# Changing a minibinder against holo-[acyl-carrier-protein] synthase

The target is holo-[acyl-carrier-protein] synthase from Gammaproteobacteria, the enzyme that attaches a phosphopantetheine arm to acyl carrier protein. Its site is formed mostly by helices, which mix basic and hydrophobic side chains, and by a glycine-rich loop.

Target sequence: MPIIGIGTDLVRIERIERALERHGERFAQRILHPQEYAQWQESAQPAALLAKRFAAKEALAKALGVGIGAQLSLHDICVTHSELGRPELALSGAGAATAARLGVTRLHLSLSDEADHALAFVVAE

Starting minibinder, 65 residues: SEEEVERLYDRFPQLIVYDEGAEEAVRLALKLVKKKGYEGLDNIMARAMDKTVEEIKEILREAIQ

Here is the predicted structure of the unmutated complex.
């Protein structure tokens, strides 16, 4: 299986907490796909969840070799879960087109968090 | 202006996370938008995925000149 790219990102949860305090739920709406935002509104740990989602999207950008912007917006990316709860990445819009242009057929996502940080690791193949 | 900042955040909300309240990256990004439009900023941000916040700020400073 040829790997096209890998990416990782580490996010301090406190930075996300501060962003939520200063900017309110509008900050979450800017980061999250609408389906993710609906889930986020029900979360018992909103800063930690958002930190994991932000880290996942940054890691994906690194794996694809493009920054967050016109070729890959944050709303093009939705973190979903398999039947057993495994995190997955779904692309739409410009992000899906970018992945196709790069020859990417599969995305793999691993998420972890420890006390202060959220970590994401993405493999694109 | 406040509206310009909000439009910037709509397109590049990661800047909120990068600045931690100092807003230097936001100020630089707005200057770049005024000189080269959002297309100019988008080109810079597309190439910044492996850069630290301080490296991103330096790239923005150079692009404004």
């Amino acid at each position: 299986m040829p790997i096209i790219g890998i990416g990782t990102d580490l996010v301090r949860i406190e930075r996300i907490e501060r962003a939520l305090e200063r900017h309110g739920e509008r900050f979450a709406q800017r980061i999250l796909h609408p389906q993710e935002y609906a889930q986020w509104q029900e979360s018992a740990q909103p800063a930690a969840l958002l930190a994991k989602r932000f880290a996942a999207k940054e890691a994906l950008a690194k794996a694809l070799g493009v920054g967050i912007g016109a070729q890959l917006s944050l709303h093009d990316i939705c973190v979903t879960h398999s039947e057993l709860g495994r995190p997955e990445l779904a692309l739409s819009g410009a992000g899906a087109a970018t992945a196709a242009r790069l020859g990417v057929t599969r995305l793999h996502l691993s998420l972890s968090d420890e006390a202060d940080h959220a970590l994401a690791f993405v493999v694109a193949e | 202006s406040e509206e310009e900042v909000e439009r910037l955040y709509d397109r590049f909300p990661q800047l909120i996370v990068y600045d931690e309240g100092a807003e230097e990256a936001v100020r630089l990004a707005l200057k770049l938008v005024k000189k080269k439009g959002y297309e100019g900023l988008d080109n810079i941000m597309a190439r910044a995925m492996d850069k630290t916040v301080e490296e991103i700020k330096e790239i923005l400073r150079e692009a404004i000149q």

All structures and effects described here come from a predictive model, not from measurement, and real binding may differ.

At the start, the binder's second helix lays P13, Q14, I16 and V17 across a patch that includes target F27, I31 and F54. Its first helix faces target R30, and its fourth meets the glycine-rich loop. Each design is built from and compared with the reference, the best design so far, which is initially the starting sequence.

## E20D/G21A/D50E

The predicted consequence of E20D/G21A/D50E for complex formation is a loss. In the reference's loops, E20 forms salt bridges with target R12 and R15, while G21 and D50 only graze target R22 and K62, respectively. The variant cannot be placed reliably. The shorter aspartate at 20 may reach the arginines poorly, but the changes cannot be separated. The starting design remains the reference.

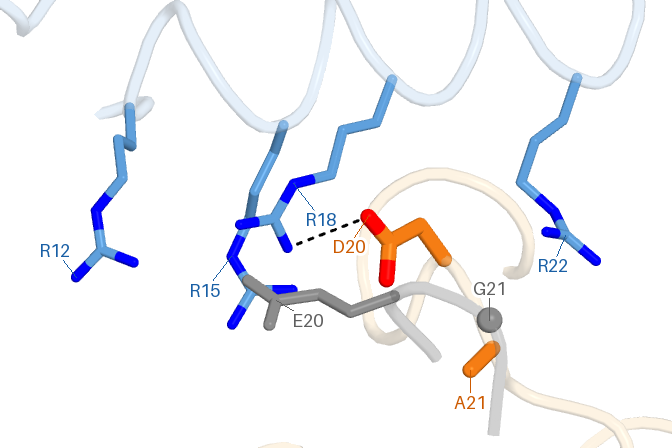
E20D and G21A beside target R12, R15, R18 and R22, with old side chains in gray, new ones in orange and target residues in blue. In every panel, a dashed line is a polar contact in that particular model; a bond that most other predictions lack is treated as absent in the text.

## A48L

By the model's reckoning, the A48L variant is a far stronger binder than the reference. Neither side chain at this fourth-helix position keeps contact with the target. Elsewhere, binder V17 gains a backbone hydrogen bond to target R15, binder Y18 settles against target E58, and binder D50 approaches the like-charged target D9. Binder A46 loses its backbone hydrogen bond to target G67, and binder M49 leaves target G65.

Leucine may act indirectly, filling space within the binder and adjusting how its helices meet the site. This design becomes the reference.

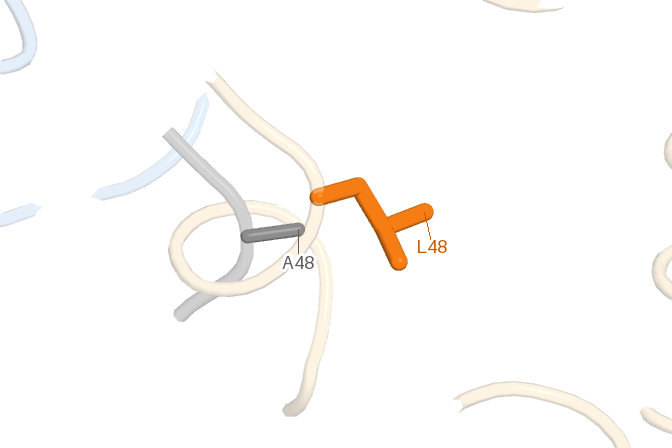
A48L, with the old binder laid onto the new pose and no target residue near enough to draw.

## G21D/A22D/K31E

With G21D/A22D/K31E, predicted binding improves. Where the loop glycine only brushed target R22, binder D21 rests against target R22 and H23, forming a salt bridge with the first and a hydrogen bond with the second. Binder positions 22 and 31 have no lasting contact before or after. D21 is thus the likeliest contributor, though it is not tested alone. All three changes join A48L in the new reference.

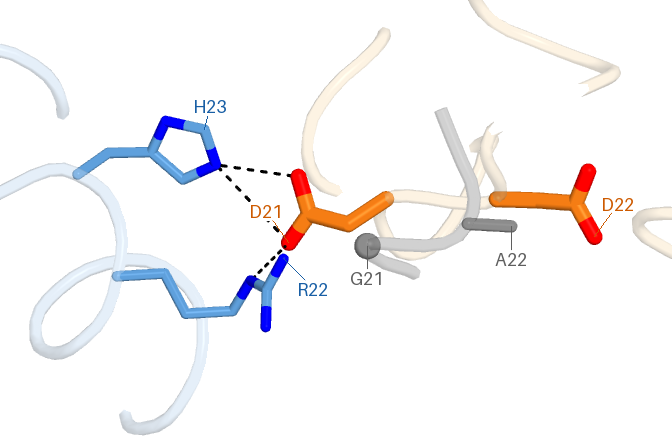
G21D and A22D with target R22 and H23.

## M49I

After M49I, the computed affinity is lower. The binder's loop methionine lies against target E58 and K62, whereas isoleucine keeps only K62. A shorter, branched side chain probably lacks the reach to span both, and the reference retains methionine.

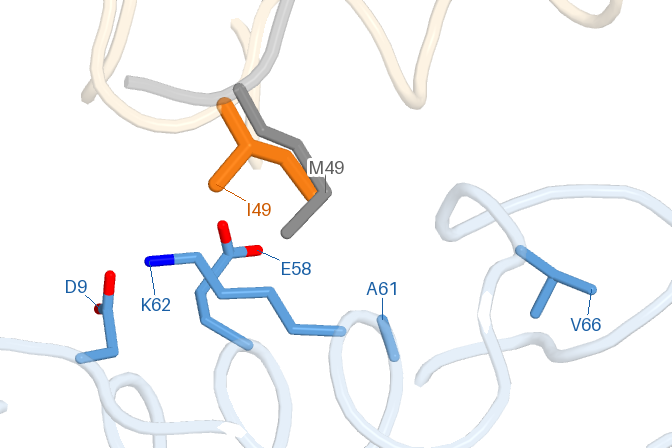
M49I among target D9, E58, A61, K62 and V66.

## E6W/D21W/D50W

For complex formation, E6W/D21W/D50W means a large predicted loss. Each replaced acid makes salt bridges in the reference: E6 with target R26 and R30, D21 with target R22, and D50 with target K62. The model finds no dependable arrangement for the variant. Lost charge pairing and added bulk are both plausible causes.

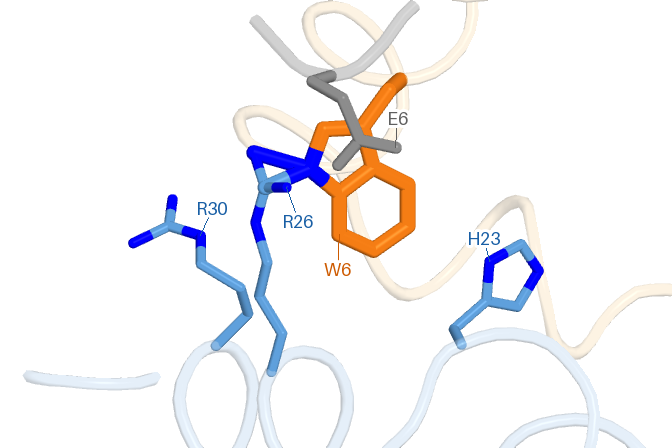
E6W near target H23, R26 and R30.

## P13I

The model rates the P13I variant a much weaker binder than the reference. Proline, in the second helix, nestles against target R30, I31 and L74; with isoleucine, the binding geometry is uncertain. Hydrophobicity alone seems insufficient here, perhaps because proline's compact ring also constrains the backbone.

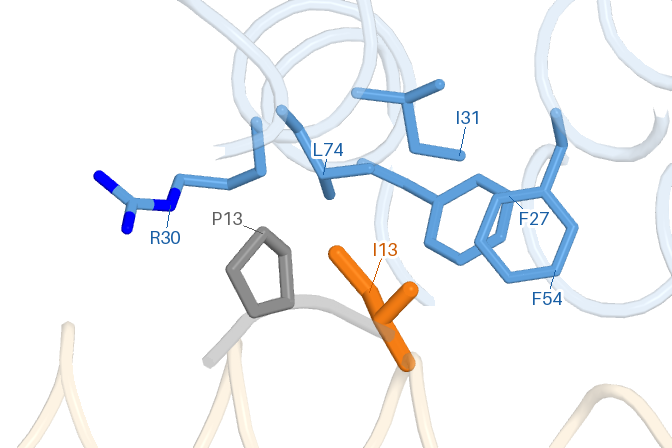
P13I with target F27, R30, I31, F54 and L74.

## I16L/Y18R/E20A

Under I16L/Y18R/E20A, modelled binding suffers badly. Leucine keeps target H23 and F27 but loses A19. Arginine trades tyrosine's hydrogen bond and packing with target E58 for a salt bridge, and alanine gives up the salt bridge to target R15. Binder P13 also loses target I31, and binder D21 loses target H23. New contacts, including binder V17 against target I16, apparently do not compensate.

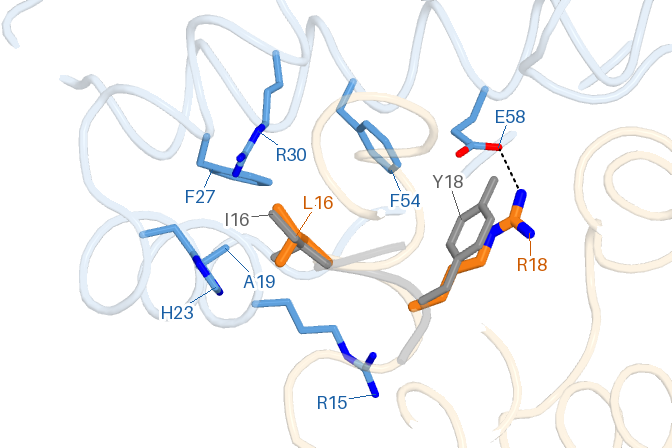
I16L and Y18R with target R15, A19, H23, F27, R30, F54 and E58.

## Q14H/D42T/A46T

After Q14H/D42T/A46T, the expected affinity is far lower. Histidine still lies against target F54 and I68 but lacks glutamine's hydrogen bond to the I68 backbone. Binder T42 keeps target G69 but loses both packing and a hydrogen bond at target A70. Binder T46 gains a bond to the backbone of target G67, while binder E20 moves from target R15 to R22 and H23. The original bonds to the target loop may matter more than the new one.

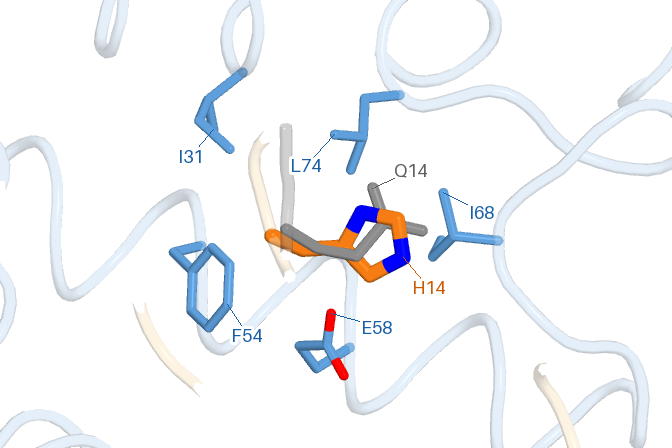
Q14H with target I31, F54, E58, I68 and L74.

## R11T

R11T brings a large loss in predicted complex formation. This first-helix arginine has no persistent target contact, whereas threonine touches target H23. However, the binder shifts, its D21 parts from target H23, and its V17 loses the hydrogen bond to target R15. Arginine may help maintain the binder's orientation indirectly.

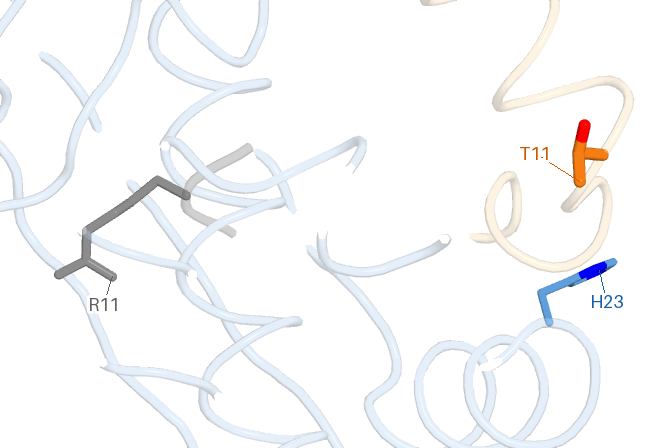
R11T and target H23, with the old binder laid onto the new pose.

## D10W/Q14V/D42K

As modelled, the D10W/Q14V/D42K variant binds far more weakly than the reference. The changes remove the acid that pairs with target R26 and R30, along with the side chains that hydrogen-bond to the backbone of target I68 and A70. No trustworthy complex emerges, and any of these losses could be responsible.

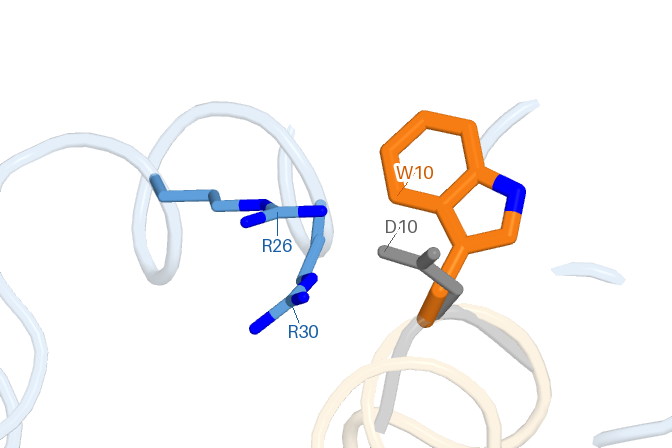
D10W with target R26 and R30, the variant laid onto the reference pose.

## P13A

With P13A, predicted binding falls sharply. Alanine offers less surface than proline for target R30, I31 and L74, and the variant has no reliable placement. Since both a smaller and a larger nonpolar residue fare poorly, proline's particular shape or backbone restraint probably matters.

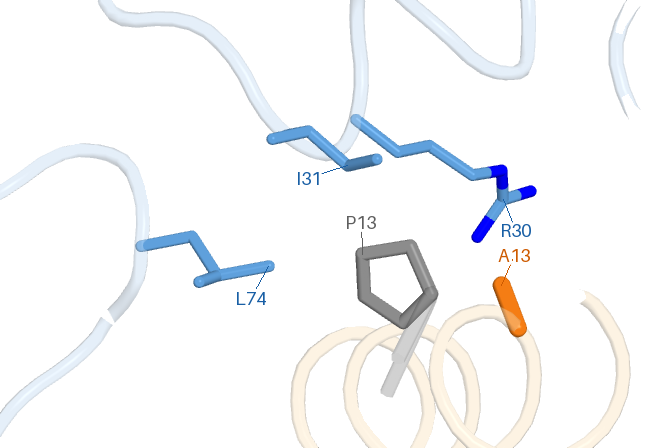
P13A beside target R30, I31 and L74.

## I16Y

Following I16Y, the computed affinity is much lower. Tyrosine stays against target H23 and F27 and gains a backbone hydrogen bond to target R15, but loses target A19. Binder V17 loses its own bond to R15, binder E20 its packing there, and binder E6 its backbone bond to target R30. The ring may be too large to fit without unsettling its neighbors.

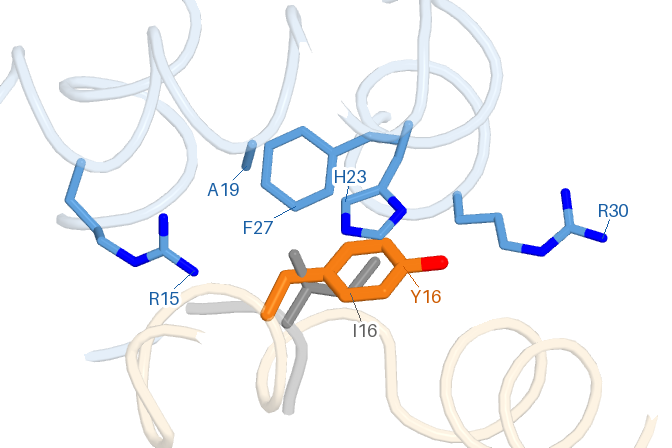
I16Y with target R15, A19, H23, F27 and R30.

## R7A/A46M/M49R

R7A/A46M/M49R makes essentially no difference to predicted complex formation. Binder position 7 has no steady contact either way. Binder M46 leans on target G65 and V66, in a loop that alanine scarcely reached. Binder R49 keeps target K62 and exchanges packing on target E58 for a hydrogen bond to the V66 backbone, while binder D42 loses packing on target A70. Gains and losses may cancel, and the reference stands.

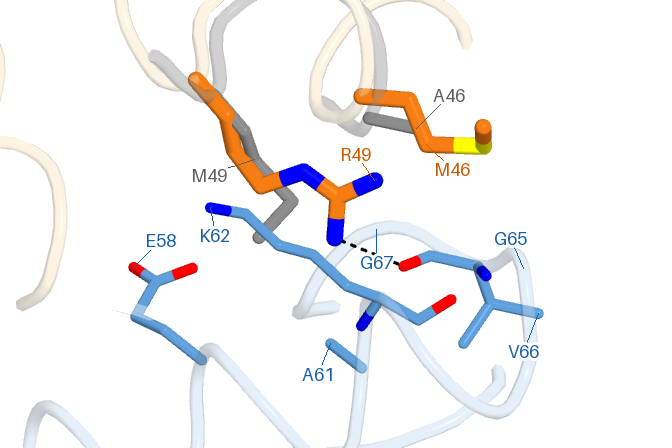
M49R and A46M with target E58, A61, K62, G65, V66 and G67.

## I16V

By the model's estimate, the I16V variant is about as good a binder as the reference. Valine touches target A19, H23 and F27 just as isoleucine does. Both are nonpolar and branch at the beta carbon, which suggests that this shape matters more than isoleucine's extra carbon. The reference keeps isoleucine.

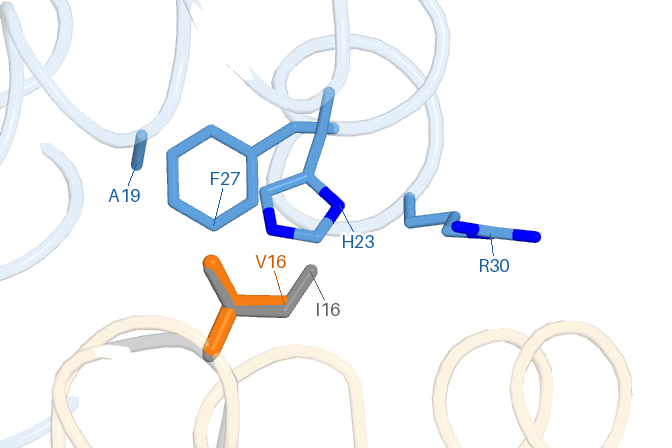
I16V with target A19, H23, F27 and R30.

## I16Q

In the case of I16Q, expected binding suffers greatly. The model cannot settle on a complex, so the new contacts are unknown. A polar amide is probably a poor substitute for isoleucine against target A19, H23 and F27, since burying it sacrifices hydrogen bonds to water.

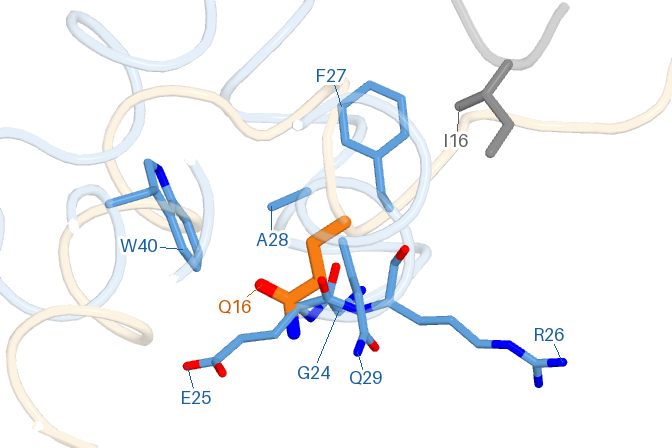
I16Q laid onto the reference pose, with target G24, E25, R26, F27, A28, Q29 and W40.

## E6Q/Y18H/M45F

After E6Q/Y18H/M45F, the predicted affinity is far lower. Neutral glutamine loses glutamate's hold on target R26 and R30, and histidine only skims target E58, to which tyrosine was hydrogen-bonded. Binder position 45 remains marginal beside target I68, and binder D21 no longer rests on target H23. The lost polar interactions are a likely cause, though neither change is isolated.

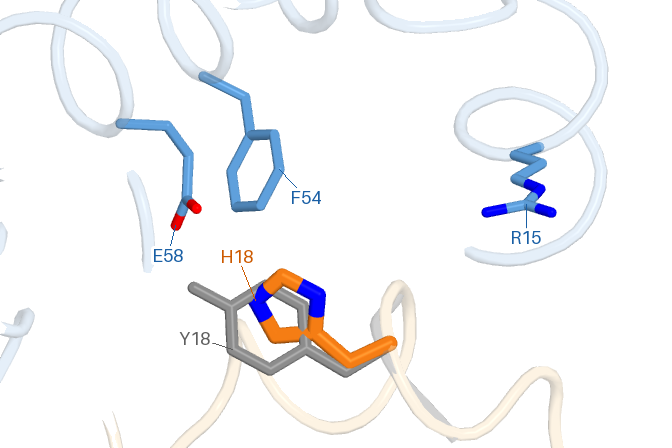
Y18H with target R15, F54 and E58.

## P13D

The modelled effect of P13D on complex formation is a large loss. Aspartate might seem a partner for target R30, but proline also covers the nonpolar target I31 and L74, where a charge would be costly. As with the other replacements, no convincing pose results, again pointing to a need for the ring.

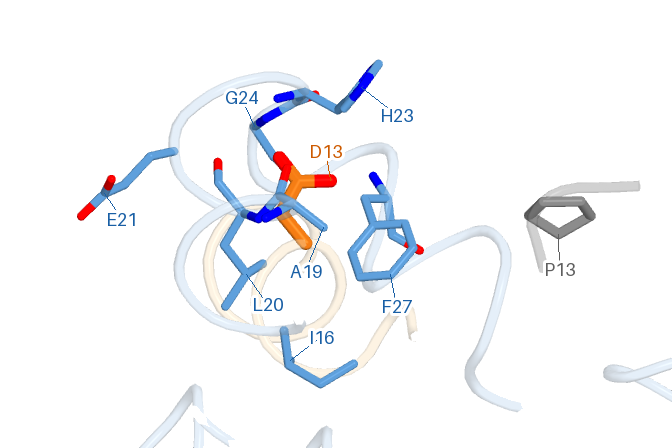
P13D laid onto the reference pose, with target I16, A19, L20, E21, H23, G24 and F27.

## D42E

The D42E variant is predicted to be a far weaker binder than the reference. The fourth-helix aspartate fits against target G69 and A70 and hydrogen-bonds to the A70 backbone. Glutamate keeps the charge, yet leaves the complex poorly defined. A backbone partner has little freedom to adjust, so side-chain length may be decisive.

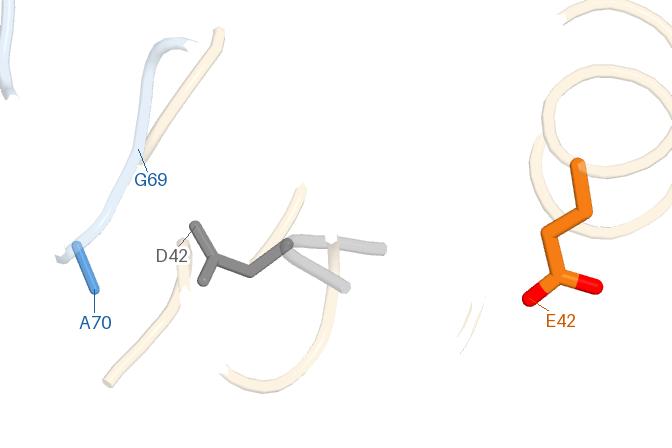
D42E laid onto the reference pose, with target G69 and A70.

## R11H/D21G/L48A

With R11H/D21G/L48A, computed binding deteriorates severely. Glycine removes the side chain that engages target R22 and H23, and the variant cannot be positioned with confidence. Binder R11 and L48 make no steady target contact, but earlier single changes show that both positions matter, so all three changes may contribute.

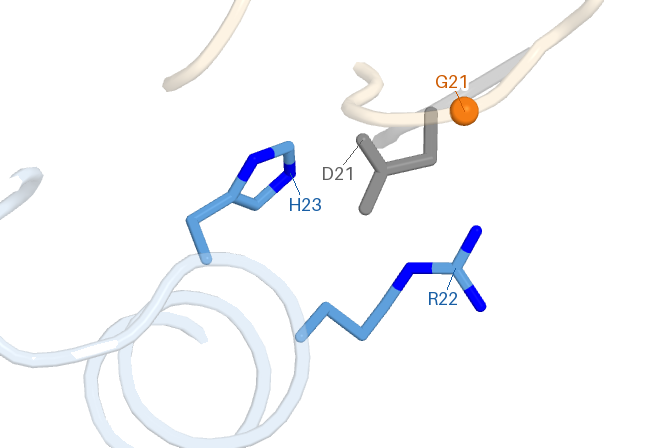
D21G laid onto the reference pose, with target R22 and H23.

## What this target wants from a binder

The best design carries G21D/A22D/K31E/A48L and is predicted to bind far better than the start, with a confidently modelled interface.

Final sequence: SEEEVERLYDRFPQLIVYDEDDEEAVRLALELVKKKGYEGLDNIMARLMDKTVEEIKEILREAIQ

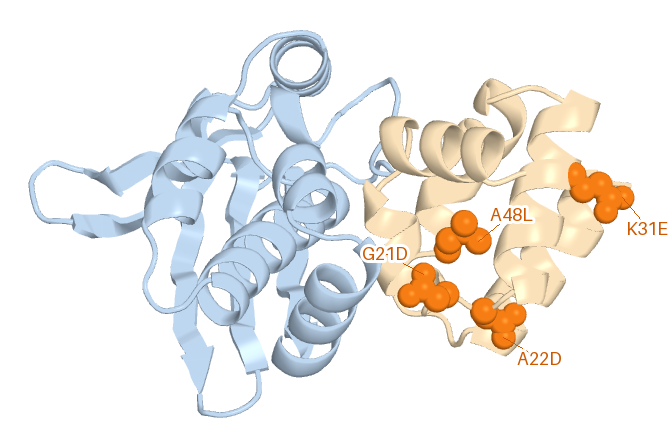
The whole final complex, with the target in pale blue, the binder in pale orange and side chains that differ from the start as orange spheres.

The predictions favor a closely fitted center on the binder's second helix: proline at 13, isoleucine or valine at 16, and the nonpolar V17, never varied here, against target F27 and F54. Around it they favor acids at binder positions 6, 10, 20 and 21, facing target R15, R22, R26 and R30. Binder Q14 and D42 supply hydrogen bonds to the target loop's backbone, and binder Y18 to target E58. Of these polar positions, only 42 is tested alone.

The predictions also favor a long, flexible side chain at binder position 49, along with leucine at 48 and arginine at 11, which seem to act indirectly. They argue against replacing the proline, putting a bulky aromatic or polar residue at 16, lengthening the aspartate at 42, or exchanging the arginine-facing acids for neutral side chains.